# A nanobody against a PilZ domain-containing protein

The target was a PilZ domain-containing protein from Bacillaceae, and the sequence used may represent just one of its domains.

Target sequence: MKYKRNEPFRYEFGMPVRVNFYISRINGKTTASSEGEGRVLDISPSGLRMQTSLDIPSNQDVELTMHMTIGSREIALIGNIIWQKKVFPSFQYGVEMISDAFEDQIIYALKEFQKQHRSNNGNDK

The site comprised strand residues, including Tyr22, Ser24, Glu63, His67 and Ile78, the loop from Thr30 to Glu35, and Ile98 and Ser99 with the helix that follows them. The binder was a nanobody of 114 residues.

Starting nanobody: QVQLQESGGGLVQAGGSLRLSCAASGSSISDAYVGWYRQAPGKQREFVAISHALGASYAGSVKGRFTISRDNAKNTVYLQMNSLEPEDTAVYYCNVYVDKRDYWGQGTQVTVSA

A model of the two together, with the target as the first chain:
Amino acid sequence: MKYKRNEPFRYEFGMPVRVNFYISRINGKTTASSEGEGRVLDISPSGLRMQTSLDIPSNQDVELTMHMTIGSREIALIGNIIWQKKVFPSFQYGVEMISDAFEDQIIYALKEFQKQHRSNNGNDK
Amino acid sequence: QVQLQESGGGLVQAGGSLRLSCAASGSSISDAYVGWYRQAPGKQREFVAISHALGASYAGSVKGRFTISRDNAKNTVYLQMNSLEPEDTAVYYCNVYVDKRDYWGQGTQVTVSA
Repeated sequence: MKYKRNEPFRYEFGMPVRVNFYISRINGKTTASSEGEGRVLDISPSGLRMQTSLDIPSNQDVELTMHMTIGSREIALIGNIIWQKKVFPSFQYGVEMISDAFEDQIIYALKEFQKQHRSNNGNDK
Repeated sequence: QVQLQESGGGLVQAGGSLRLSCAASGSSISDAYVGWYRQAPGKQREFVAISHALGASYAGSVKGRFTISRDNAKNTVYLQMNSLEPEDTAVYYCNVYVDKRDYWGQGTQVTVSA
């Protein structure tokens, strides 16, 4: 049973995580794109912030298919770009998951990653 | 309302091949996100492959060995698994995301013996 107050937990990566992505749809229309590469700066169960040199047309409804690894766990995510920020020489994008169907992959990957990280730190006291 | 039925699992020796099939009914998969996930006993379900229309992505552990494909006329998703390793042993689940809904099959067991 989930808590009814499942607050967005946002984890900021100390070293940004590589992500591969492609554009799946633009304005609801299936499209073809080559695979792009970026870095995920932070992530929550419902969204992420990504940096890439690619200028994605953020004034449209863009869906991305993304693949990344958190710790040793690979996850696939689908999301919509909700904002763009120019950060020379790159761009940053806020990406919201298209549904809660992808939240479990994010949650489990972060819990496992943080448990190992916290356990190691706690053991060192 | 989409129903998914996986088949093609079984026992195979390391180095062997299997092809998994996932027959969909109730909606067309031609514009769907389709994927394969797997779950070993006592582990969380993990990503294997995902595809939309012309693109595909693979987990690093299976890239070059596994290929996702679909036959829209048969409304069926496939996973071709080559060069199987014991670490590939898991229940494999077909996944379809269409019309803002997420559908899963019941799973098919793949067992790779040394």

Both chains are numbered sequentially, without an antibody numbering scheme. Every structure and effect described here came from modelling, and none was checked by experiment. Each mutant carried one substitution and was compared with the parent sequence, meaning the best design up to that point.

## CDR1 and CDR2 against the target's strands

Changing Ala56 to Val in CDR2 gave a predicted loss. The alanine had only grazed the target's Tyr22, and the mutant could not be placed reliably on the target, so the cause remained uncertain.

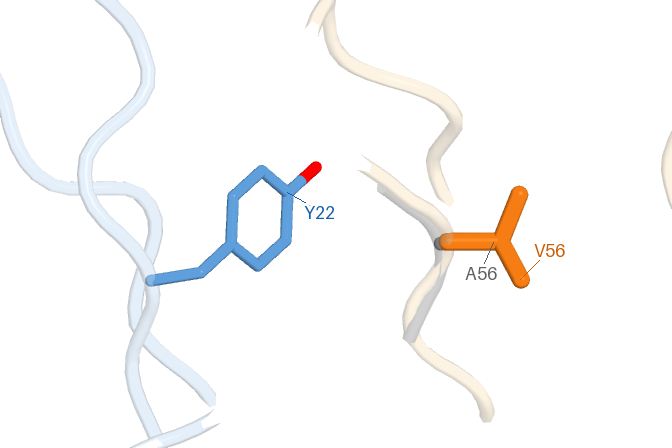
Ala56 to Val, laid onto the parent's pose near Tyr22, with the old side chain gray, the new one orange and target residues blue, as in all close-ups. The close-ups each come from a single predicted structure, whose polar contacts are dashed; the discussion ignores those that don't recur across predictions.

Tyr33 to Phe, in CDR1, produced a large predicted loss. The tyrosine had hydrogen-bonded to the target's Ser24 and Glu63 while lying against Ile78. The mutant had no dependable pose, but phenylalanine lacks only the hydroxyl, which implicated that group.

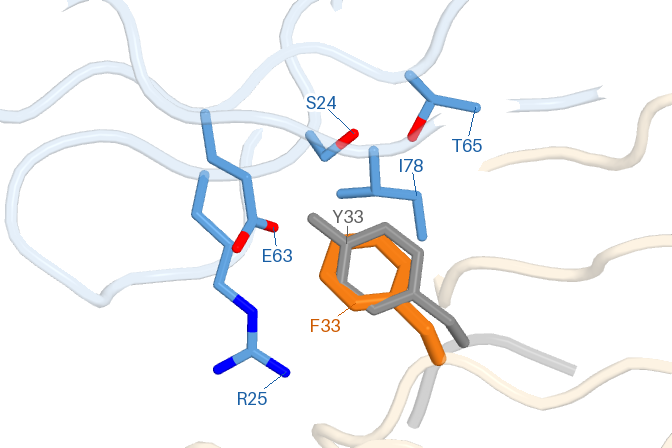
Tyr33 to Phe, with the target's Ser24, Arg25, Glu63, Thr65 and Ile78.

A predicted loss followed from Ile50 to Tyr in CDR2. Isoleucine had made a hydrophobic contact with the target's Ile78. The larger ring may have fitted poorly, although the modelled complex was too uncertain to show this.

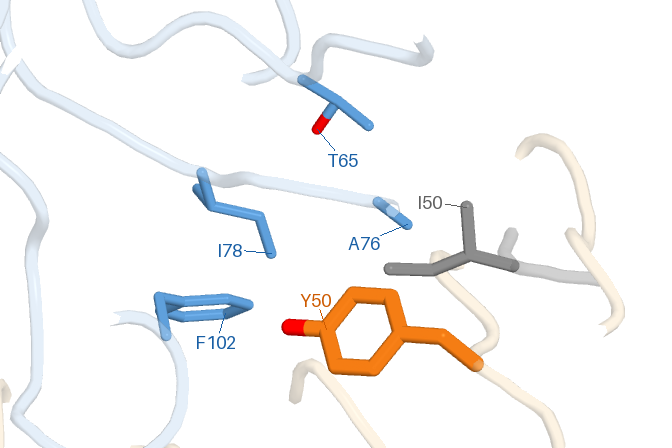
Ile50 to Tyr, with the target's Thr65, Ala76, Ile78 and Phe102.

Ala56 to Pro brought a predicted loss and left the binding mode unresolved. Alanine's marginal contact with the target's Tyr22 explained little. Since proline and valine both restrict the backbone, the position may have been sensitive to loop shape.

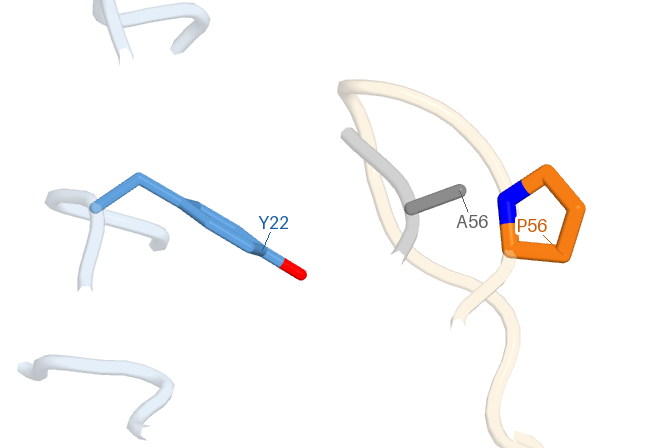
Ala56 to Pro, beside the target's Tyr22.

With Tyr33 to Glu, the predicted loss was large, and no trustworthy pose emerged. Glutamate removed the ring that had rested on the target's Ile78 and would have put a negative charge near Glu63, a likely mismatch.

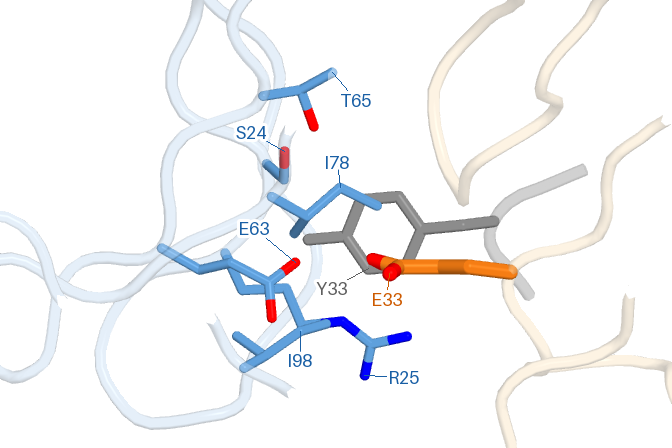
Tyr33 to Glu, with the target's Ser24, Arg25, Glu63, Thr65, Ile78 and Ile98.

## The edge of the site near Tyr22

Gly55 to Lys, in CDR2, yielded a large predicted gain. Glycine had offered only a backbone hydrogen bond to the target's Tyr22. Lysine lay against that ring and hydrogen-bonded to the backbone of the target's Ser33, apparently making use of both its hydrocarbon stem and its amino tip.

Elsewhere, framework Arg45 gained a backbone hydrogen bond to the target's Arg73, while the binder's Tyr33 lost its bond to Ser24 and Leu54 its contact with Ala32. This mutant became the parent sequence.

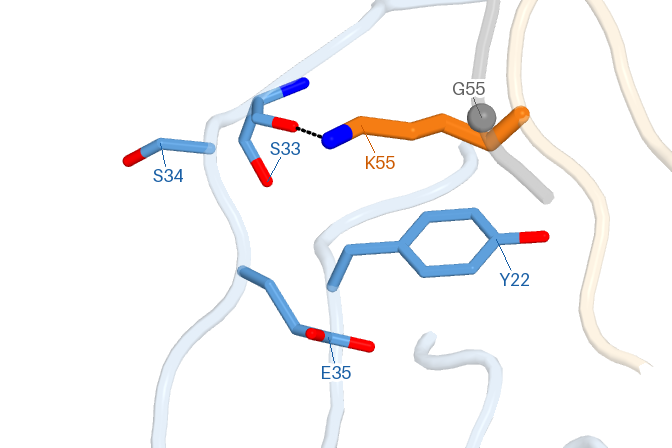
Gly55 to Lys, with the target's Tyr22, Ser33, Ser34 and Glu35.

## The surface around Ile78 and His67

In the Lys55 background, Ile50 to Tyr gave a predicted loss. Tyrosine kept isoleucine's contacts with the target's Ala76 and Ile78 and also reached Phe102. The binder's Tyr33 regained its bond to Ser24 but parted from Ile98, suggesting that the added bulk had disturbed a neighbour.

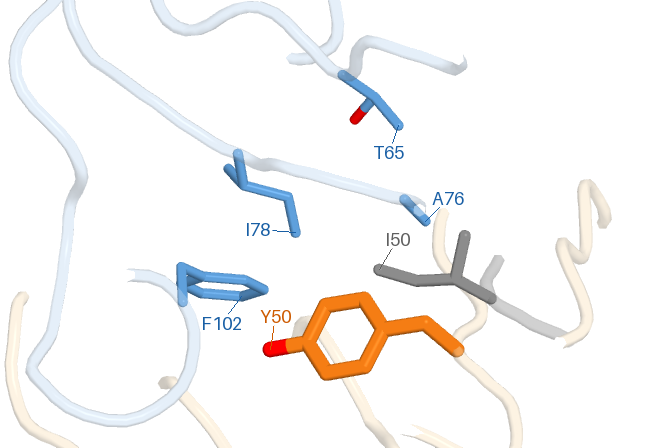
Ile50 to Tyr in the Lys55 background, with the target's Thr65, Ala76, Ile78 and Phe102.

Tyr33 to Arg caused a large predicted loss. Arginine touched the target's Ile78 and Phe102 but gave up tyrosine's contacts with Ser24, Arg25 and Ile98, and it did not pair with Glu63 despite its opposite charge. The binder's His52 took up new contacts, including a hydrogen bond to Glu63, which evidently did not compensate.

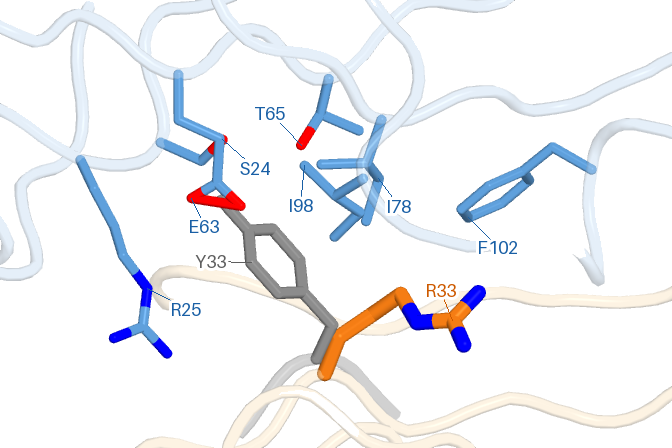
Tyr33 to Arg, with the target's Ser24, Arg25, Glu63, Thr65, Ile78, Ile98 and Phe102.

Ser57 to Thr, in CDR2, was a predicted gain. Serine had only brushed the target's Tyr22 and His67, whereas threonine settled against His67, probably helped by its extra methyl group. Although framework Phe47 lost contact with that histidine, Thr57 joined Lys55 in the parent sequence.

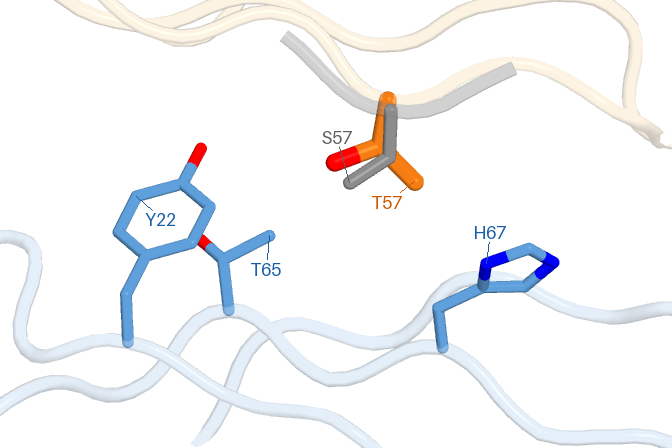
Ser57 to Thr, with the target's Tyr22, Thr65 and His67.

On this parent, Tyr33 to Phe resulted in a large predicted loss. The ring still lay against the target's Arg25, Ile78 and Ile98, but the Ser24 contact was gone, and it touched Glu63 without hydrogen-bonding. Leaving that carboxylate beside a nonpolar ring with no donor was the likely cost.

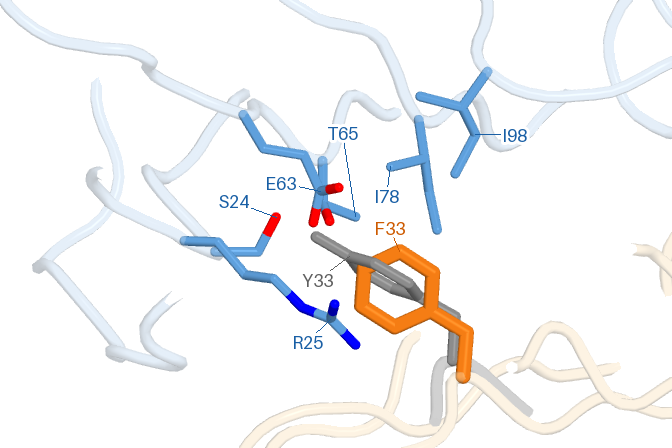
Tyr33 to Phe in the Lys55 and Thr57 background, with the target's Ser24, Arg25, Glu63, Thr65, Ile78 and Ile98.

## CDR2 and the loop from Thr30 to Glu35

Reverting Lys55 to Gly led to a large predicted loss. The contact with the target's Tyr22 and the hydrogen bond to the Ser33 backbone both disappeared, and glycine held no lasting contact of its own. The binder's His52 exchanged its Thr30 contact for one with Tyr22, apparently a poor replacement.

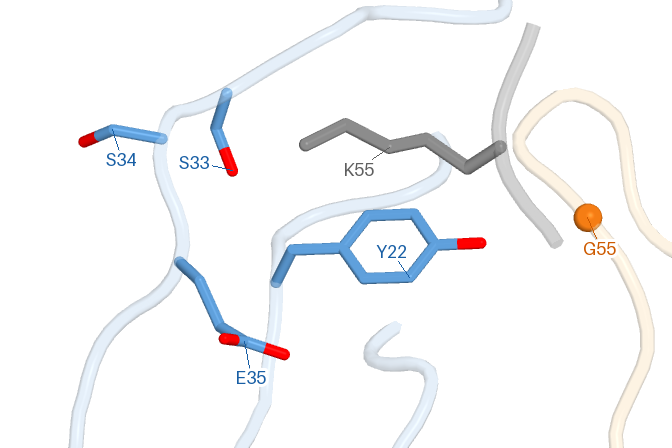
Lys55 to Gly, with the target's Tyr22, Ser33, Ser34 and Glu35.

His52 to Arg left the prediction essentially unchanged. Histidine had rested against the target's Ser24 and Thr30. Arginine instead formed a salt bridge with Glu63, touched Ile78 and made a backbone hydrogen bond to Tyr22. However, it approached the like charge of Arg25, and the binder's Tyr33 lost its Glu63 bond and its contacts with Ser24 and Arg25. These effects seemed to cancel, and the parent was retained.

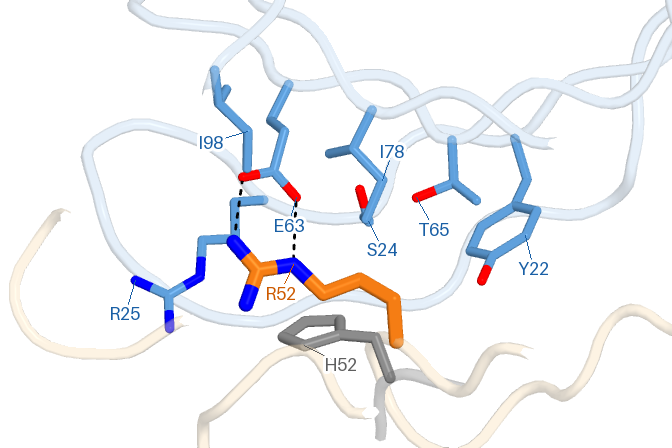
His52 to Arg, with the target's Tyr22, Ser24, Arg25, Glu63, Thr65, Ile78 and Ile98.

For Lys55 to Leu, the outcome was a predicted loss. Leucine preserved the contact with the target's Tyr22 but could not hydrogen-bond to the Ser33 backbone. The setback was smaller than with glycine, suggesting that lysine's stem and tip each contributed.

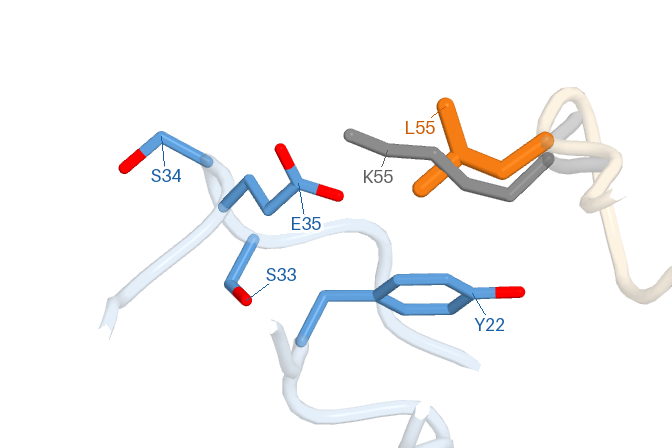
Lys55 to Leu, with the target's Tyr22, Ser33, Ser34 and Glu35.

A predicted gain came from His52 to Asn. Asparagine kept the contacts with the target's Ser24 and Thr30 and added hydrogen bonds to the backbone of Ser24 and Thr31. The binder's Leu54 now reached Thr30 and Thr31, and Ile50 reached Thr65, so the smaller polar residue may have let CDR2 sit more snugly. Asn52 was carried into the parent sequence.

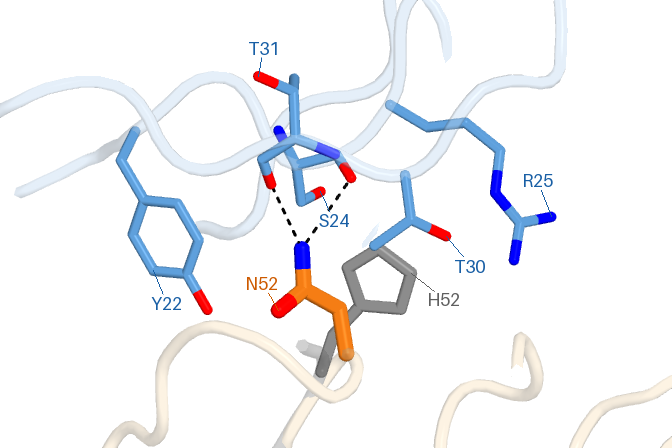
His52 to Asn, with the target's Tyr22, Ser24, Arg25, Thr30 and Thr31.

Asn52 to Phe registered a predicted loss. The ring touched the target's Ser24, Arg25 and Thr30 but made neither hydrogen bond. The binder's Tyr33 also lost contact with Arg25 and Ile98, and Ile50 with Thr65, consistent with crowding by a bulky nonpolar group.

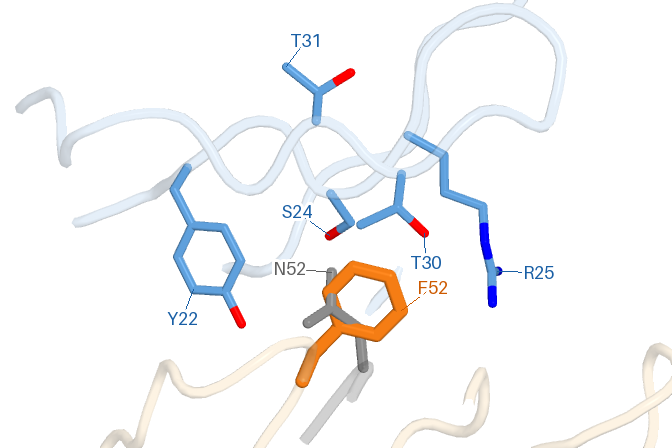
Asn52 to Phe, with the target's Tyr22, Ser24, Arg25, Thr30 and Thr31.

## CDR3 and CDR2 across the site

Asp102 to Ser, in CDR3, made no clear predicted difference and was not kept. Aspartate had hydrogen-bonded to the target's Ser99, whereas serine only skimmed Ser99 and Ala101. That bond therefore seemed to contribute little.

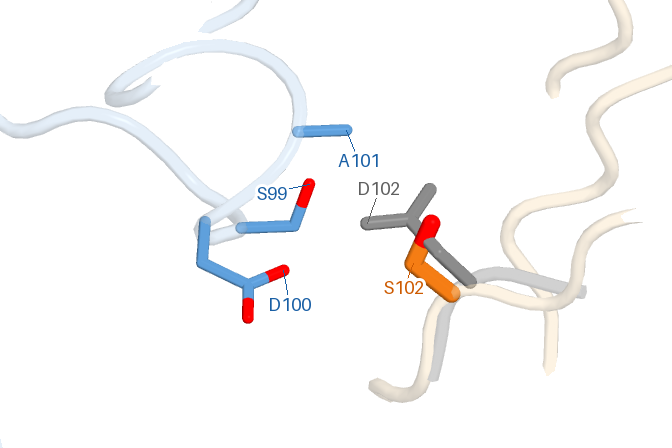
Asp102 to Ser, with the target's Ser99, Asp100 and Ala101.

The prediction for Ile50 to Val was about level with the parent, which stayed in place. Valine kept the contact with the target's Ala76 but fell short of Thr65 and Ile78. The position appeared to tolerate trimming better than enlargement.

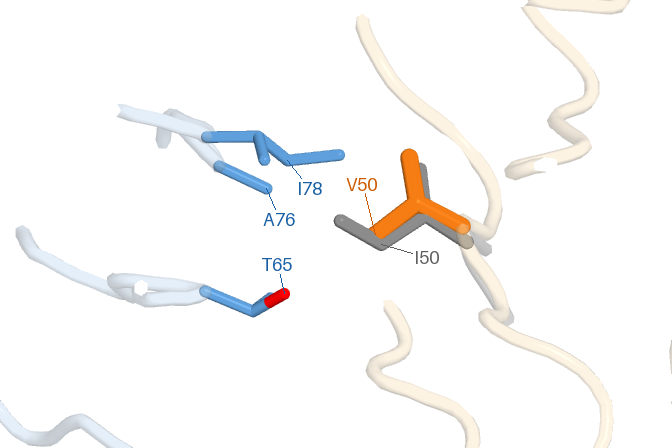
Ile50 to Val, with the target's Thr65, Ala76 and Ile78.

Asn52 to Ser was neutral in the prediction and was not adopted. Serine lost both hydrogen bonds and lay only loosely near the target's Thr30 and Thr31. Several other contacts shifted: the binder's Arg45 switched from Arg73 to Gln105, Trp104 met Ala101, and Lys55 parted from Glu35. Small size and polarity may thus have mattered more at position 52 than asparagine's particular bonds.

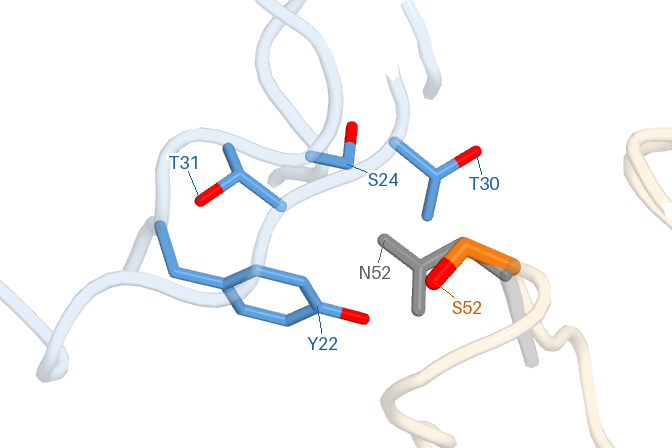
Asn52 to Ser, with the target's Tyr22, Ser24, Thr30 and Thr31.

Tyr97 to Gln, in CDR3, brought neither a predicted gain nor a loss, leaving the parent as it was. Glutamine kept the contacts with the target's Ile98 and Ser99 but not the hydrogen bond to the Ile98 backbone. The binder's Asp102 gained a bond to the Asp100 backbone and a contact with Ala101, perhaps offsetting this.

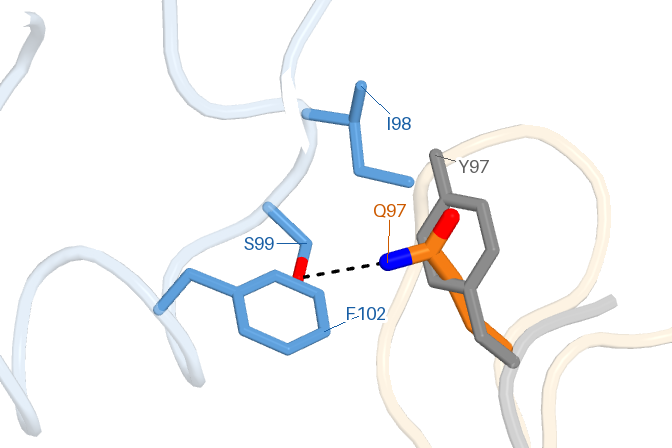
Tyr97 to Gln, with the target's Ile98, Ser99 and Phe102.

## The interface as a whole

The best design combined Gly55 to Lys, Ser57 to Thr and His52 to Asn, all in CDR2. It showed a large predicted gain over the starting nanobody, and its interface was modelled with confidence.

Final nanobody: QVQLQESGGGLVQAGGSLRLSCAASGSSISDAYVGWYRQAPGKQREFVAISNALKATYAGSVKGRFTISRDNAKNTVYLQMNSLEPEDTAVYYCNVYVDKRDYWGQGTQVTVSA

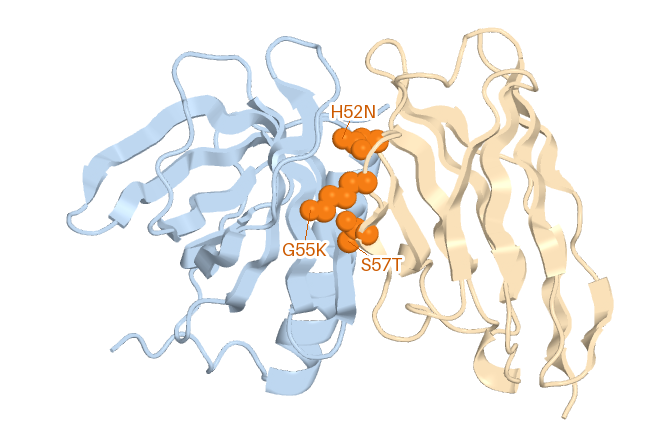
The final complex, with the target pale blue, the binder pale orange and the side chains that differ from the start as orange spheres.

The predictions placed most weight on binder positions 33 and 55. They favored tyrosine at 33, with its ring against the target's Ile78 and Ile98 and its hydroxyl bonded to Glu63; Phe, Glu and Arg were all costly. At 55 they favored lysine, long enough to lie along the target's Tyr22 and able to donate a hydrogen bond to the Ser33 backbone, over leucine and especially glycine.

Around these anchors, the models preferred a small polar residue at 52, either Asn or Ser, threonine at 57 against the target's His67, and Ile or Val at 50. They disfavored Tyr at 50, Phe at 52, and Val or Pro in place of Ala56. Framework Phe47 lay across the target's His67 and Glu74 to Ala76 but was never varied, while CDR3 positions 97 and 102 each tolerated the one polar replacement tried.